Student: The target is a gamma-butyrobetaine hydroxylase-like domain-containing protein from Ferrovibrio sp.

Target sequence: MLLAMAAAAVQPDFSGADAPDEIILGDDGRRLELRFPDDAGLAVDADTLRAACRCAWCTKAKVEGAFPGGFSGLRITQIRPIGTYAVNLHFSDGHDRGVFPWSYLRQIAAPGG

Starting antibody Fv: VH: QVQLVQSGAEVKKPGSSVKVSCKASGGTSSSDEFSWVRQAPGQGLEWMGWILSGLDTVNYAQKFQGRVIITADESSNTAYMELNSLKSEDTAVYYCAKDSVDSPGVIIIILHPPFSIWGQGTMVTVSS VL: DIVLTQTPLSLPVSLGDQASISCRSSQSLLHSNGSTYLHWYLQKPGQSPKLLIYKVSNRASGVPDRFSGSGSGTDFTLKISRVEAEDLGVYFCSQAYSWEEITFGAGTKLELK

Structure prediction before any mutation:
Amino acid sequence: MLLAMAAAAVQPDFSGADAPDEIILGDDGRRLELRFPDDAGLAVDADTLRAACRCAWCTKAKVEGAFPGGFSGLRITQIRPIGTYAVNLHFSDGHDRGVFPWSYLRQIAAPGG
Amino acid sequence: QVQLVQSGAEVKKPGSSVKVSCKASGGTSSSDEFSWVRQAPGQGLEWMGWILSGLDTVNYAQKFQGRVIITADESSNTAYMELNSLKSEDTAVYYCAKDSVDSPGVIIIILHPPFSIWGQGTMVTVSS
Amino acid sequence: DIVLTQTPLSLPVSLGDQASISCRSSQSLLHSNGSTYLHWYLQKPGQSPKLLIYKVSNRASGVPDRFSGSGSGTDFTLKISRVEAEDLGVYFCSQAYSWEEITFGAGTKLELK
Repeated sequence: MLLAMAAAAVQPDFSGADAPDEIILGDDGRRLELRFPDDAGLAVDADTLRAACRCAWCTKAKVEGAFPGGFSGLRITQIRPIGTYAVNLHFSDGHDRGVFPWSYLRQIAAPGG
Repeated sequence: QVQLVQSGAEVKKPGSSVKVSCKASGGTSSSDEFSWVRQAPGQGLEWMGWILSGLDTVNYAQKFQGRVIITADESSNTAYMELNSLKSEDTAVYYCAKDSVDSPGVIIIILHPPFSIWGQGTMVTVSS
Repeated sequence: DIVLTQTPLSLPVSLGDQASISCRSSQSLLHSNGSTYLHWYLQKPGQSPKLLIYKVSNRASGVPDRFSGSGSGTDFTLKISRVEAEDLGVYFCSQAYSWEEITFGAGTKLELK
């Protein structure tokens, strides 16, 4: 049964159309906020972002049922731009492989996700 | 209001290195974004790179990759720019600059910065 | 690299004149998120640059309303409706389209006839 994982994911938009003007890291690294040109904002906790990681290692762990059931108390420790369309986030648990397109960050932050 | 104060003028020989400091005062208490920009005599402005001091994240202009090292000391709110293998063409005023931020406990990354705050500049002269 | 070409390089004026300075970009500065990241600075003799206009047309704090910016795509203009002595100096345009590389125009020197 392969369909549920692929069907739940929105195709990432790598164009940069969803890019923010500012990234704000608050709550001592536990909260990521995006501010957009139209003054709209989104906010996501570091734990939620870590759980939503789609790197090859996290994807494999999720498919195999080995992914942790949750994360608690994580902090974002580095933010690195990737072109115009994404950021790489490093987490306080040492995980540094996550690449988050702006469109995916918007999806993660949306109610019902 | 944040102010940027830079270290004093330097005279250097070709092949040596220079390290310029930029201290932020008047509001910044956490990690912050600093850029370095230089201006050769009678010339325009040239961006060299930036650092986000609290997140150990740097980005260098391609022209300076491999010769410039940008660092920061979060505890003293001071950024540093070191330029190695100096040539006479590196004679310039070196500025630190940033977008205005006075928000303790919050890191703000301006992805498309205007530079609203500038240091007074540091003249570096490279002559034999 | 995005090249910014300013014209004229020298602009002699009398006090009270209207002044107009052009900045042309080698490629569109309209970001796919809808913003245009073109900024203007003034460097008075012996001083550091100071921000005048950000994102094409927004005056920075404390900038008089005699300064206005306009343009789109590749062509941008800074206007001074009535030049005053304190406006003399060198005007630079700058682009921050990508956080990976910021560039400046060569400058336009506003000087008395």

Tutor: All structures and binding effects here are computed predictions, not measurements.

Student: Numbering each chain sequentially, does light S32K weaken the interaction?

Tutor: Yes, it is predicted to. Ser32 in CDR-L1 hydrogen-bonds to the backbone of target Ser15, Gly16 and Ala17. The mutant cannot be placed reliably, perhaps because lysine is too long to sit against that loop. The starting design remains the current lead.

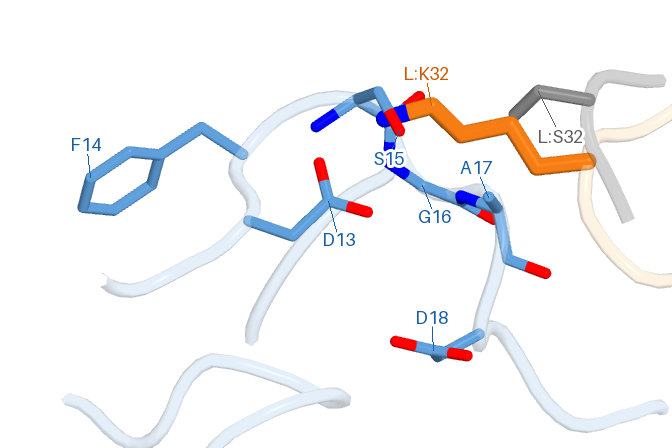
Light S32K overlaid on the earlier pose near Ser15 to Ala17, with the old side chain gray, the new one orange and target residues blue. Each close-up shows one of several predicted models, with close polar atoms joined by dashes; a bond that most other predictions lack is treated as absent in the text.

Student: Does the heavy T57P/light N33D mutant hold on more tightly?

Tutor: Seemingly not; its predicted grip loosens greatly. Heavy Thr57 lies against target Arg80, while light Asn33 hydrogen-bonds to the target's Ala19 backbone and meets Pro37. No dependable pose emerges. Proline could distort CDR-H2, and aspartate lacks asparagine's side-chain hydrogen-bond donor.

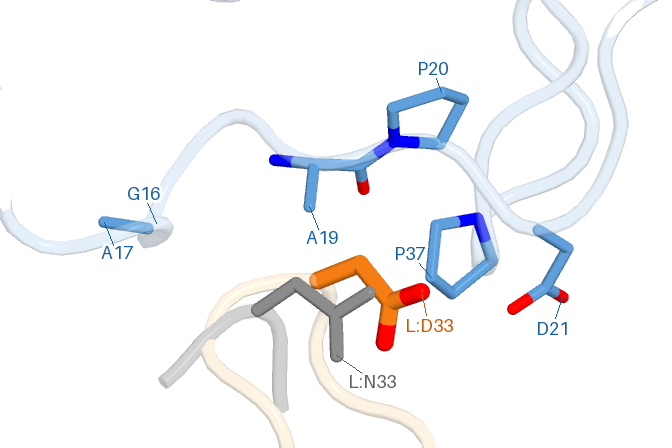
Light N33D overlaid on the earlier pose near Ala19 and Pro37.

Student: What does heavy I109L do to binding?

Tutor: It strengthens predicted binding, giving a new current lead. This CDR-H3 residue keeps its backbone hydrogen bond and side-chain contact with target Ile23, but trades Ile79 for Pro81. Heavy Thr57 also gains a hydrogen bond to target Gln78. Leucine branches farther from the backbone, which may suit this hydrophobic patch.

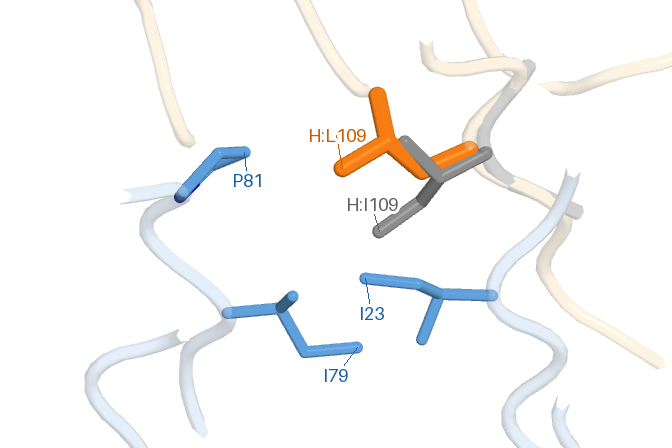
Heavy I109L beside Ile23, Ile79 and Pro81.

Student: Does heavy L55R/light Y37D lose or gain affinity relative to the current lead?

Tutor: It loses much of its predicted affinity, and its placement is uncertain. Heavy Leu55 covers target Leu25 and Thr77 to Ile79; light Tyr37 hydrogen-bonds to target Asp21. Charge on a greasy patch, or one acid facing another, could be responsible.

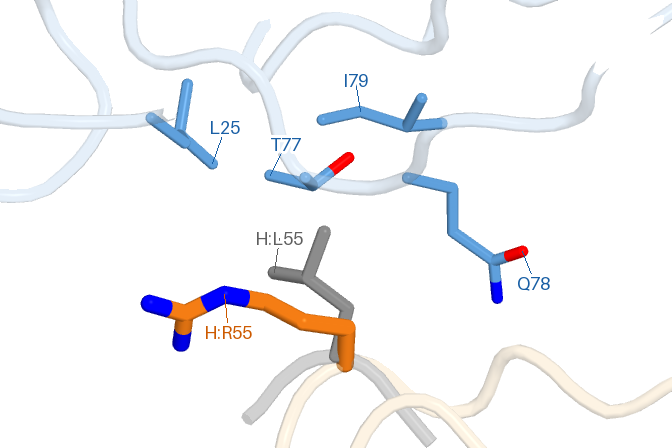
Heavy L55R overlaid on the earlier pose near Leu25, Gln78 and Ile79.

Student: What's the verdict on heavy T57E/light W99F?

Tutor: Unfavourable, with far weaker predicted binding. Heavy Thr57 bonds to target Gln78, and light Trp99 in CDR-L3 rests on target Pro81. A longer acid or smaller ring might disrupt these contacts, but the mutant's pose is too uncertain to tell.

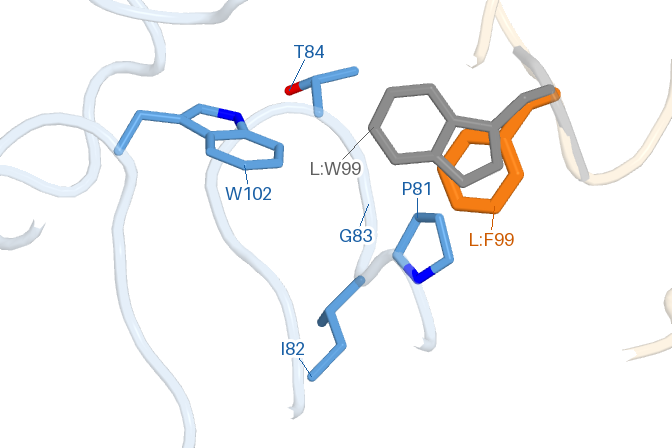
Light W99F overlaid on the earlier pose near Pro81 and Trp102.

Student: Does heavy L111I with light N33L/S35G/E100P weaken the interaction?

Tutor: Yes, severely in the prediction. Heavy Ile111 keeps the backbone bond to target Asp21 but loses leucine's packing against Asp21 and Pro81. Light Leu33 meets target Phe36 and gives up asparagine's bond to Ala19. Light Pro100 reaches Pro81, while Gly35 still only grazes target Pro37. The losses at 111 and 33 are plausible causes.

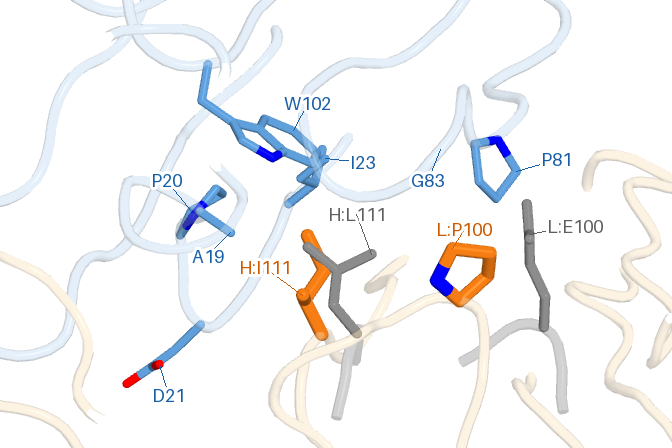
Heavy L111I and light E100P near Asp21, Ile23, Pro81 and Trp102.

Student: Does light S35G alone hold on more tightly?

Tutor: Seemingly not; its predicted grip stays similar, so the current lead stands. Ser35 only brushes target Pro37, and glycine makes no lasting contact. This replacement probably does not explain the previous mutant's loss.

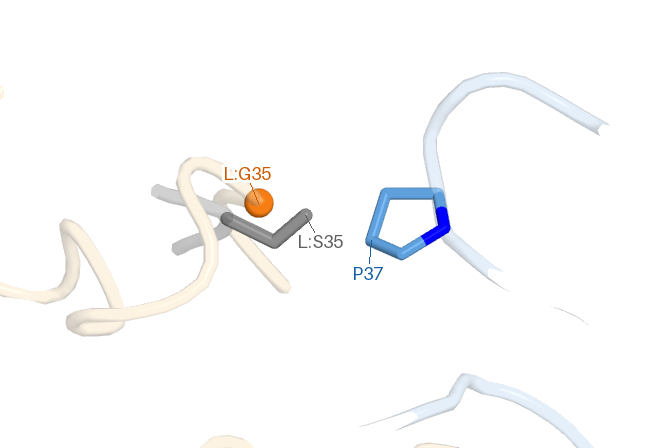
Light S35G beside Pro37.

Student: What does heavy L109F do to binding?

Tutor: It sharply weakens predicted binding, leaving no trustworthy pose. Leu109 nestles against target Ile23 and Pro81, where a rigid aromatic ring may fit poorly despite being hydrophobic.

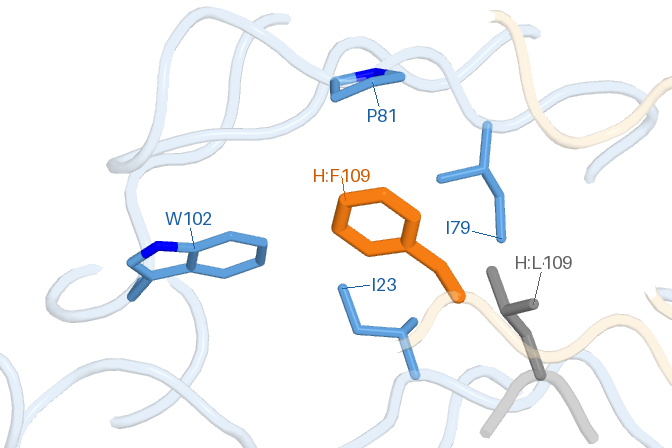
Heavy L109F near Ile23, Ile79 and Pro81.

Student: Does heavy I108T/I110T lose or gain affinity?

Tutor: It gains predicted affinity and becomes the current lead. Thr108 keeps contact with target Glu22 but loses Ile24, while position 110 still skims target Asp21 and Glu22. No new contact explains the gain. Threonine may preserve the strand-friendly branching while better suiting these acidic neighbours.

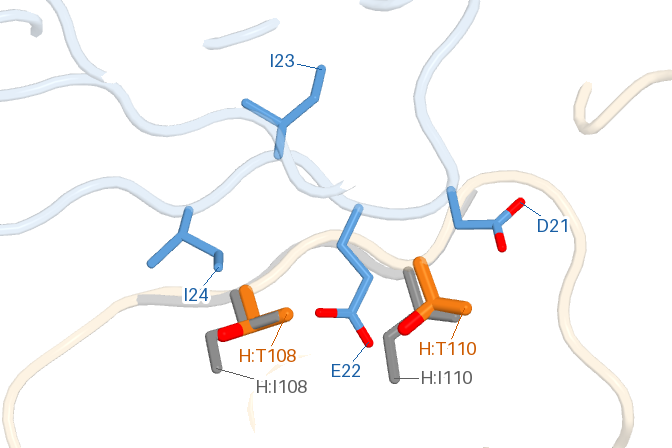
Heavy I108T/I110T along Asp21 to Ile24.

Student: What's the verdict on heavy E33Q/light S32G?

Tutor: Favourable: predicted binding improves, and both are carried forward. Heavy position 33 has no persistent contact before or after, and light position 32 only brushes target Ser15 to Ala17 either way. Heavy Thr108 regains target Ile24. Less negative charge or a more flexible loop might help, but the contacts don't settle it.

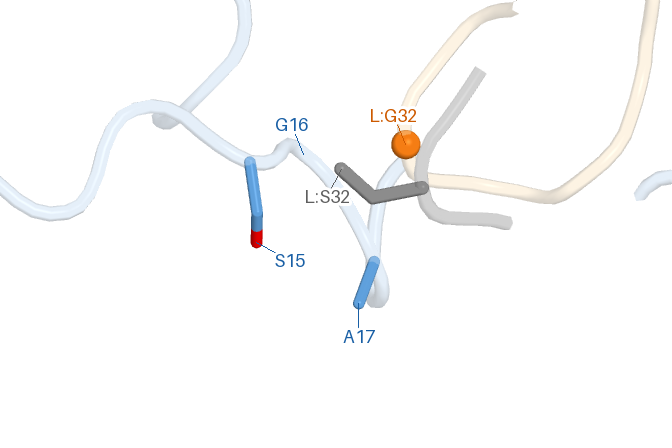
Light S32G beside Ser15, Gly16 and Ala17.

Student: Does heavy V106L/L109Y weaken the interaction?

Tutor: Yes, the modelled interaction is far weaker. Leu106 keeps target Ile24 but loses valine's contact with Gly26. Tyr109 retains leucine's contacts and adds target Ile79, while light Trp99 loses target Ile82. As with phenylalanine, a ring at 109 may be too bulky, though V106L could contribute.

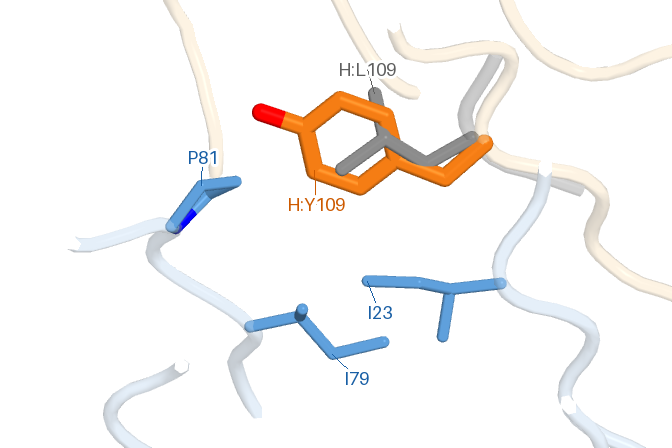
Heavy L109Y against Ile23, Ile79 and Pro81.

Student: Does heavy L109I/T110R with light G32S/E100A hold on more tightly?

Tutor: Seemingly not; its predicted grip loosens. Heavy Arg110 forms a salt bridge with target Glu22, but Ile109 swaps target Pro81 back for Ile79, and heavy Leu111 also loses Pro81. Light Ser32 only grazes target Asp18, and Ala100 makes no lasting contact. Undoing earlier replacements may outweigh the salt bridge.

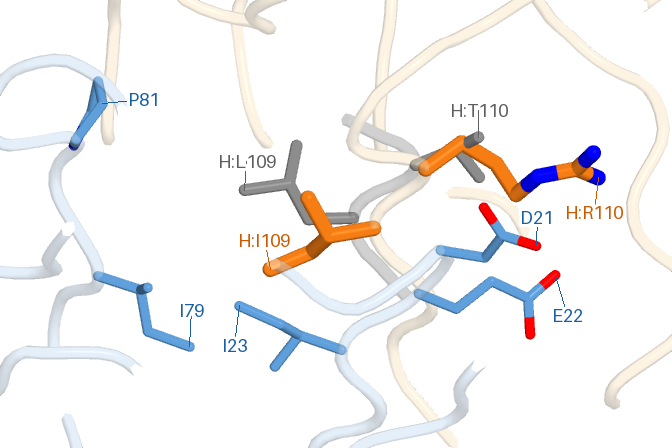
Heavy L109I/T110R near Glu22, Ile23, Ile79 and Pro81.

Student: What does heavy T108N/H112F with light G32D/S35H do to binding?

Tutor: It greatly weakens predicted binding. Heavy Asn108 loosens threonine's hold on target Glu22 and Ile24, Phe112 stays peripheral, and Leu111 loses target Pro81. Light Asp32 meets target Gly16 and Ala17, and His35 hydrogen-bonds to target Asp38. These additions apparently cannot offset poorer CDR-H3 packing, though no single cause is isolated.

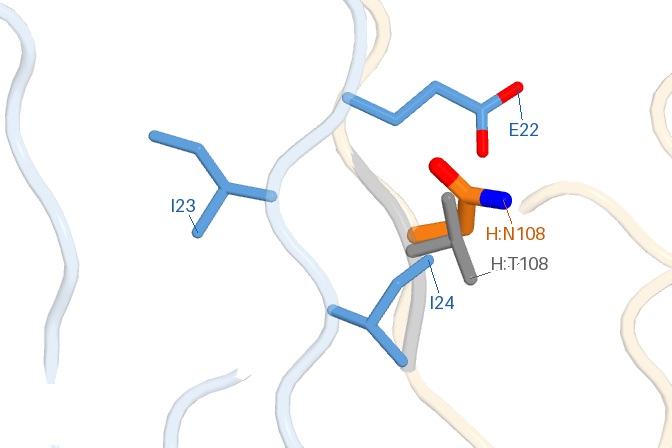
Heavy T108N beside Glu22, Ile23 and Ile24.

Student: Does heavy D32Y/D56G with light Y97T/E101S lose or gain affinity?

Tutor: It gains predicted affinity and becomes the current lead. Only light Tyr97 touches the target beforehand, faintly at Thr84, and none of the new residues makes a stable contact. Light Tyr37 settles against target Asp21, while heavy Thr108 loses target Ile24. The contacts explain little; removing acidic side chains might reduce repulsion from the target's acidic stretch.

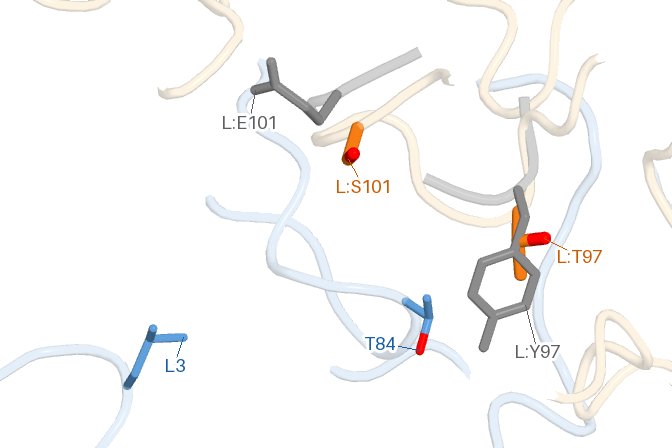
Light Y97T/E101S with Leu3 and Thr84.

Student: What's the verdict on heavy L55I?

Tutor: Neutral. Predicted binding is about unchanged, and Leu55 stays. Isoleucine keeps the backbone hydrogen bond to target Gln78 and contacts with Gln78 and Ile79. It loses target Leu25, but heavy Ile107 picks that up, perhaps compensating.

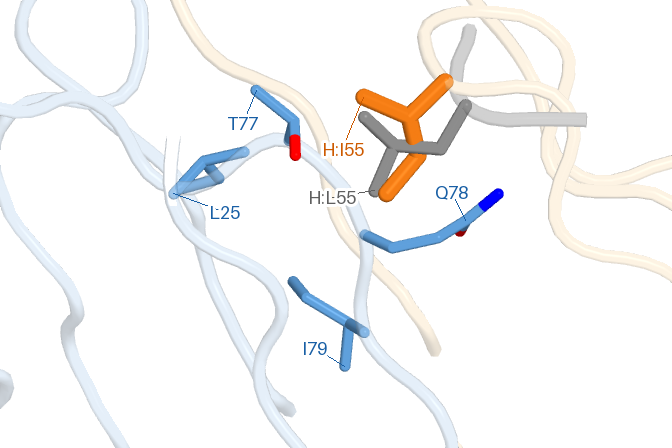
Heavy L55I near Leu25, Gln78 and Ile79.

Student: Does heavy L55W/light N33V weaken the interaction?

Tutor: Yes, the prediction is far weaker. Heavy Trp55 trades target Ile79 for Thr77, and heavy Leu111 loses packing against target Asp21 and Pro81. Light Val33 forfeits asparagine's hydrogen bonds to target Gly16 and Ala19, merely grazing Asp18. Either the bulky ring or the lost loop anchor could be responsible.

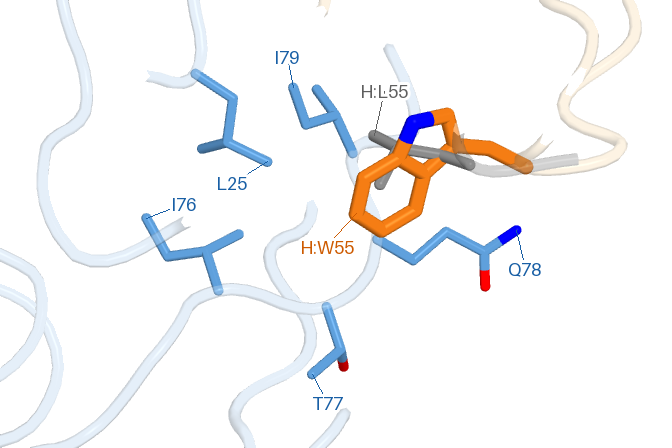
Heavy L55W near Leu25 and Thr77 to Ile79.

Student: Which design is best overall?

Tutor: The one carrying heavy D32Y/E33Q/D56G/I108T/I109L/I110T and light S32G/Y97T/E101S. It is predicted to bind far better than the start, with a confidently modelled interface.

Final sequence: VH: QVQLVQSGAEVKKPGSSVKVSCKASGGTSSSYQFSWVRQAPGQGLEWMGWILSGLGTVNYAQKFQGRVIITADESSNTAYMELNSLKSEDTAVYYCAKDSVDSPGVITLTLHPPFSIWGQGTMVTVSS VL: DIVLTQTPLSLPVSLGDQASISCRSSQSLLHGNGSTYLHWYLQKPGQSPKLLIYKVSNRASGVPDRFSGSGSGTDFTLKISRVEAEDLGVYFCSQATSWESITFGAGTKLELK

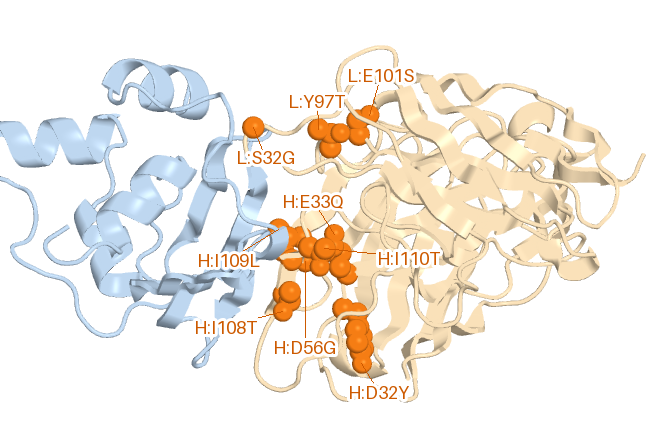
The final complex, with the target pale blue, the binder pale orange and side chains differing from the start as orange spheres.

Student: What does this target want from a binder?

Tutor: The predictions favor a CDR-H3 that pairs like a strand, with heavy Ile107, Leu109 and Leu111 bonding to the backbone of target Leu25, Ile23 and Asp21. Leucines at 109 and 111 cover target Ile23 and Pro81, while threonines at 108 and 110, tested together, suit the acidic side. Heavy 55 takes leucine or isoleucine, with Thr57 bonding to target Gln78.

On the light chain, they favor a small residue at 32 and Asn33 against the target's Ser15 to Ala19 loop, Tyr37 and Lys55 at target Asp21, and Trp99 over target Pro81. Fewer acidic residues around the interface may also help.

They argue against aromatics at heavy 109 and lysine at light 32. Every mutant replacing light Asn33 or adding an acid also fares badly, though always alongside other replacements. An extra salt bridge or hydrogen bond seems a poor trade for disturbing the CDR-H3 fit.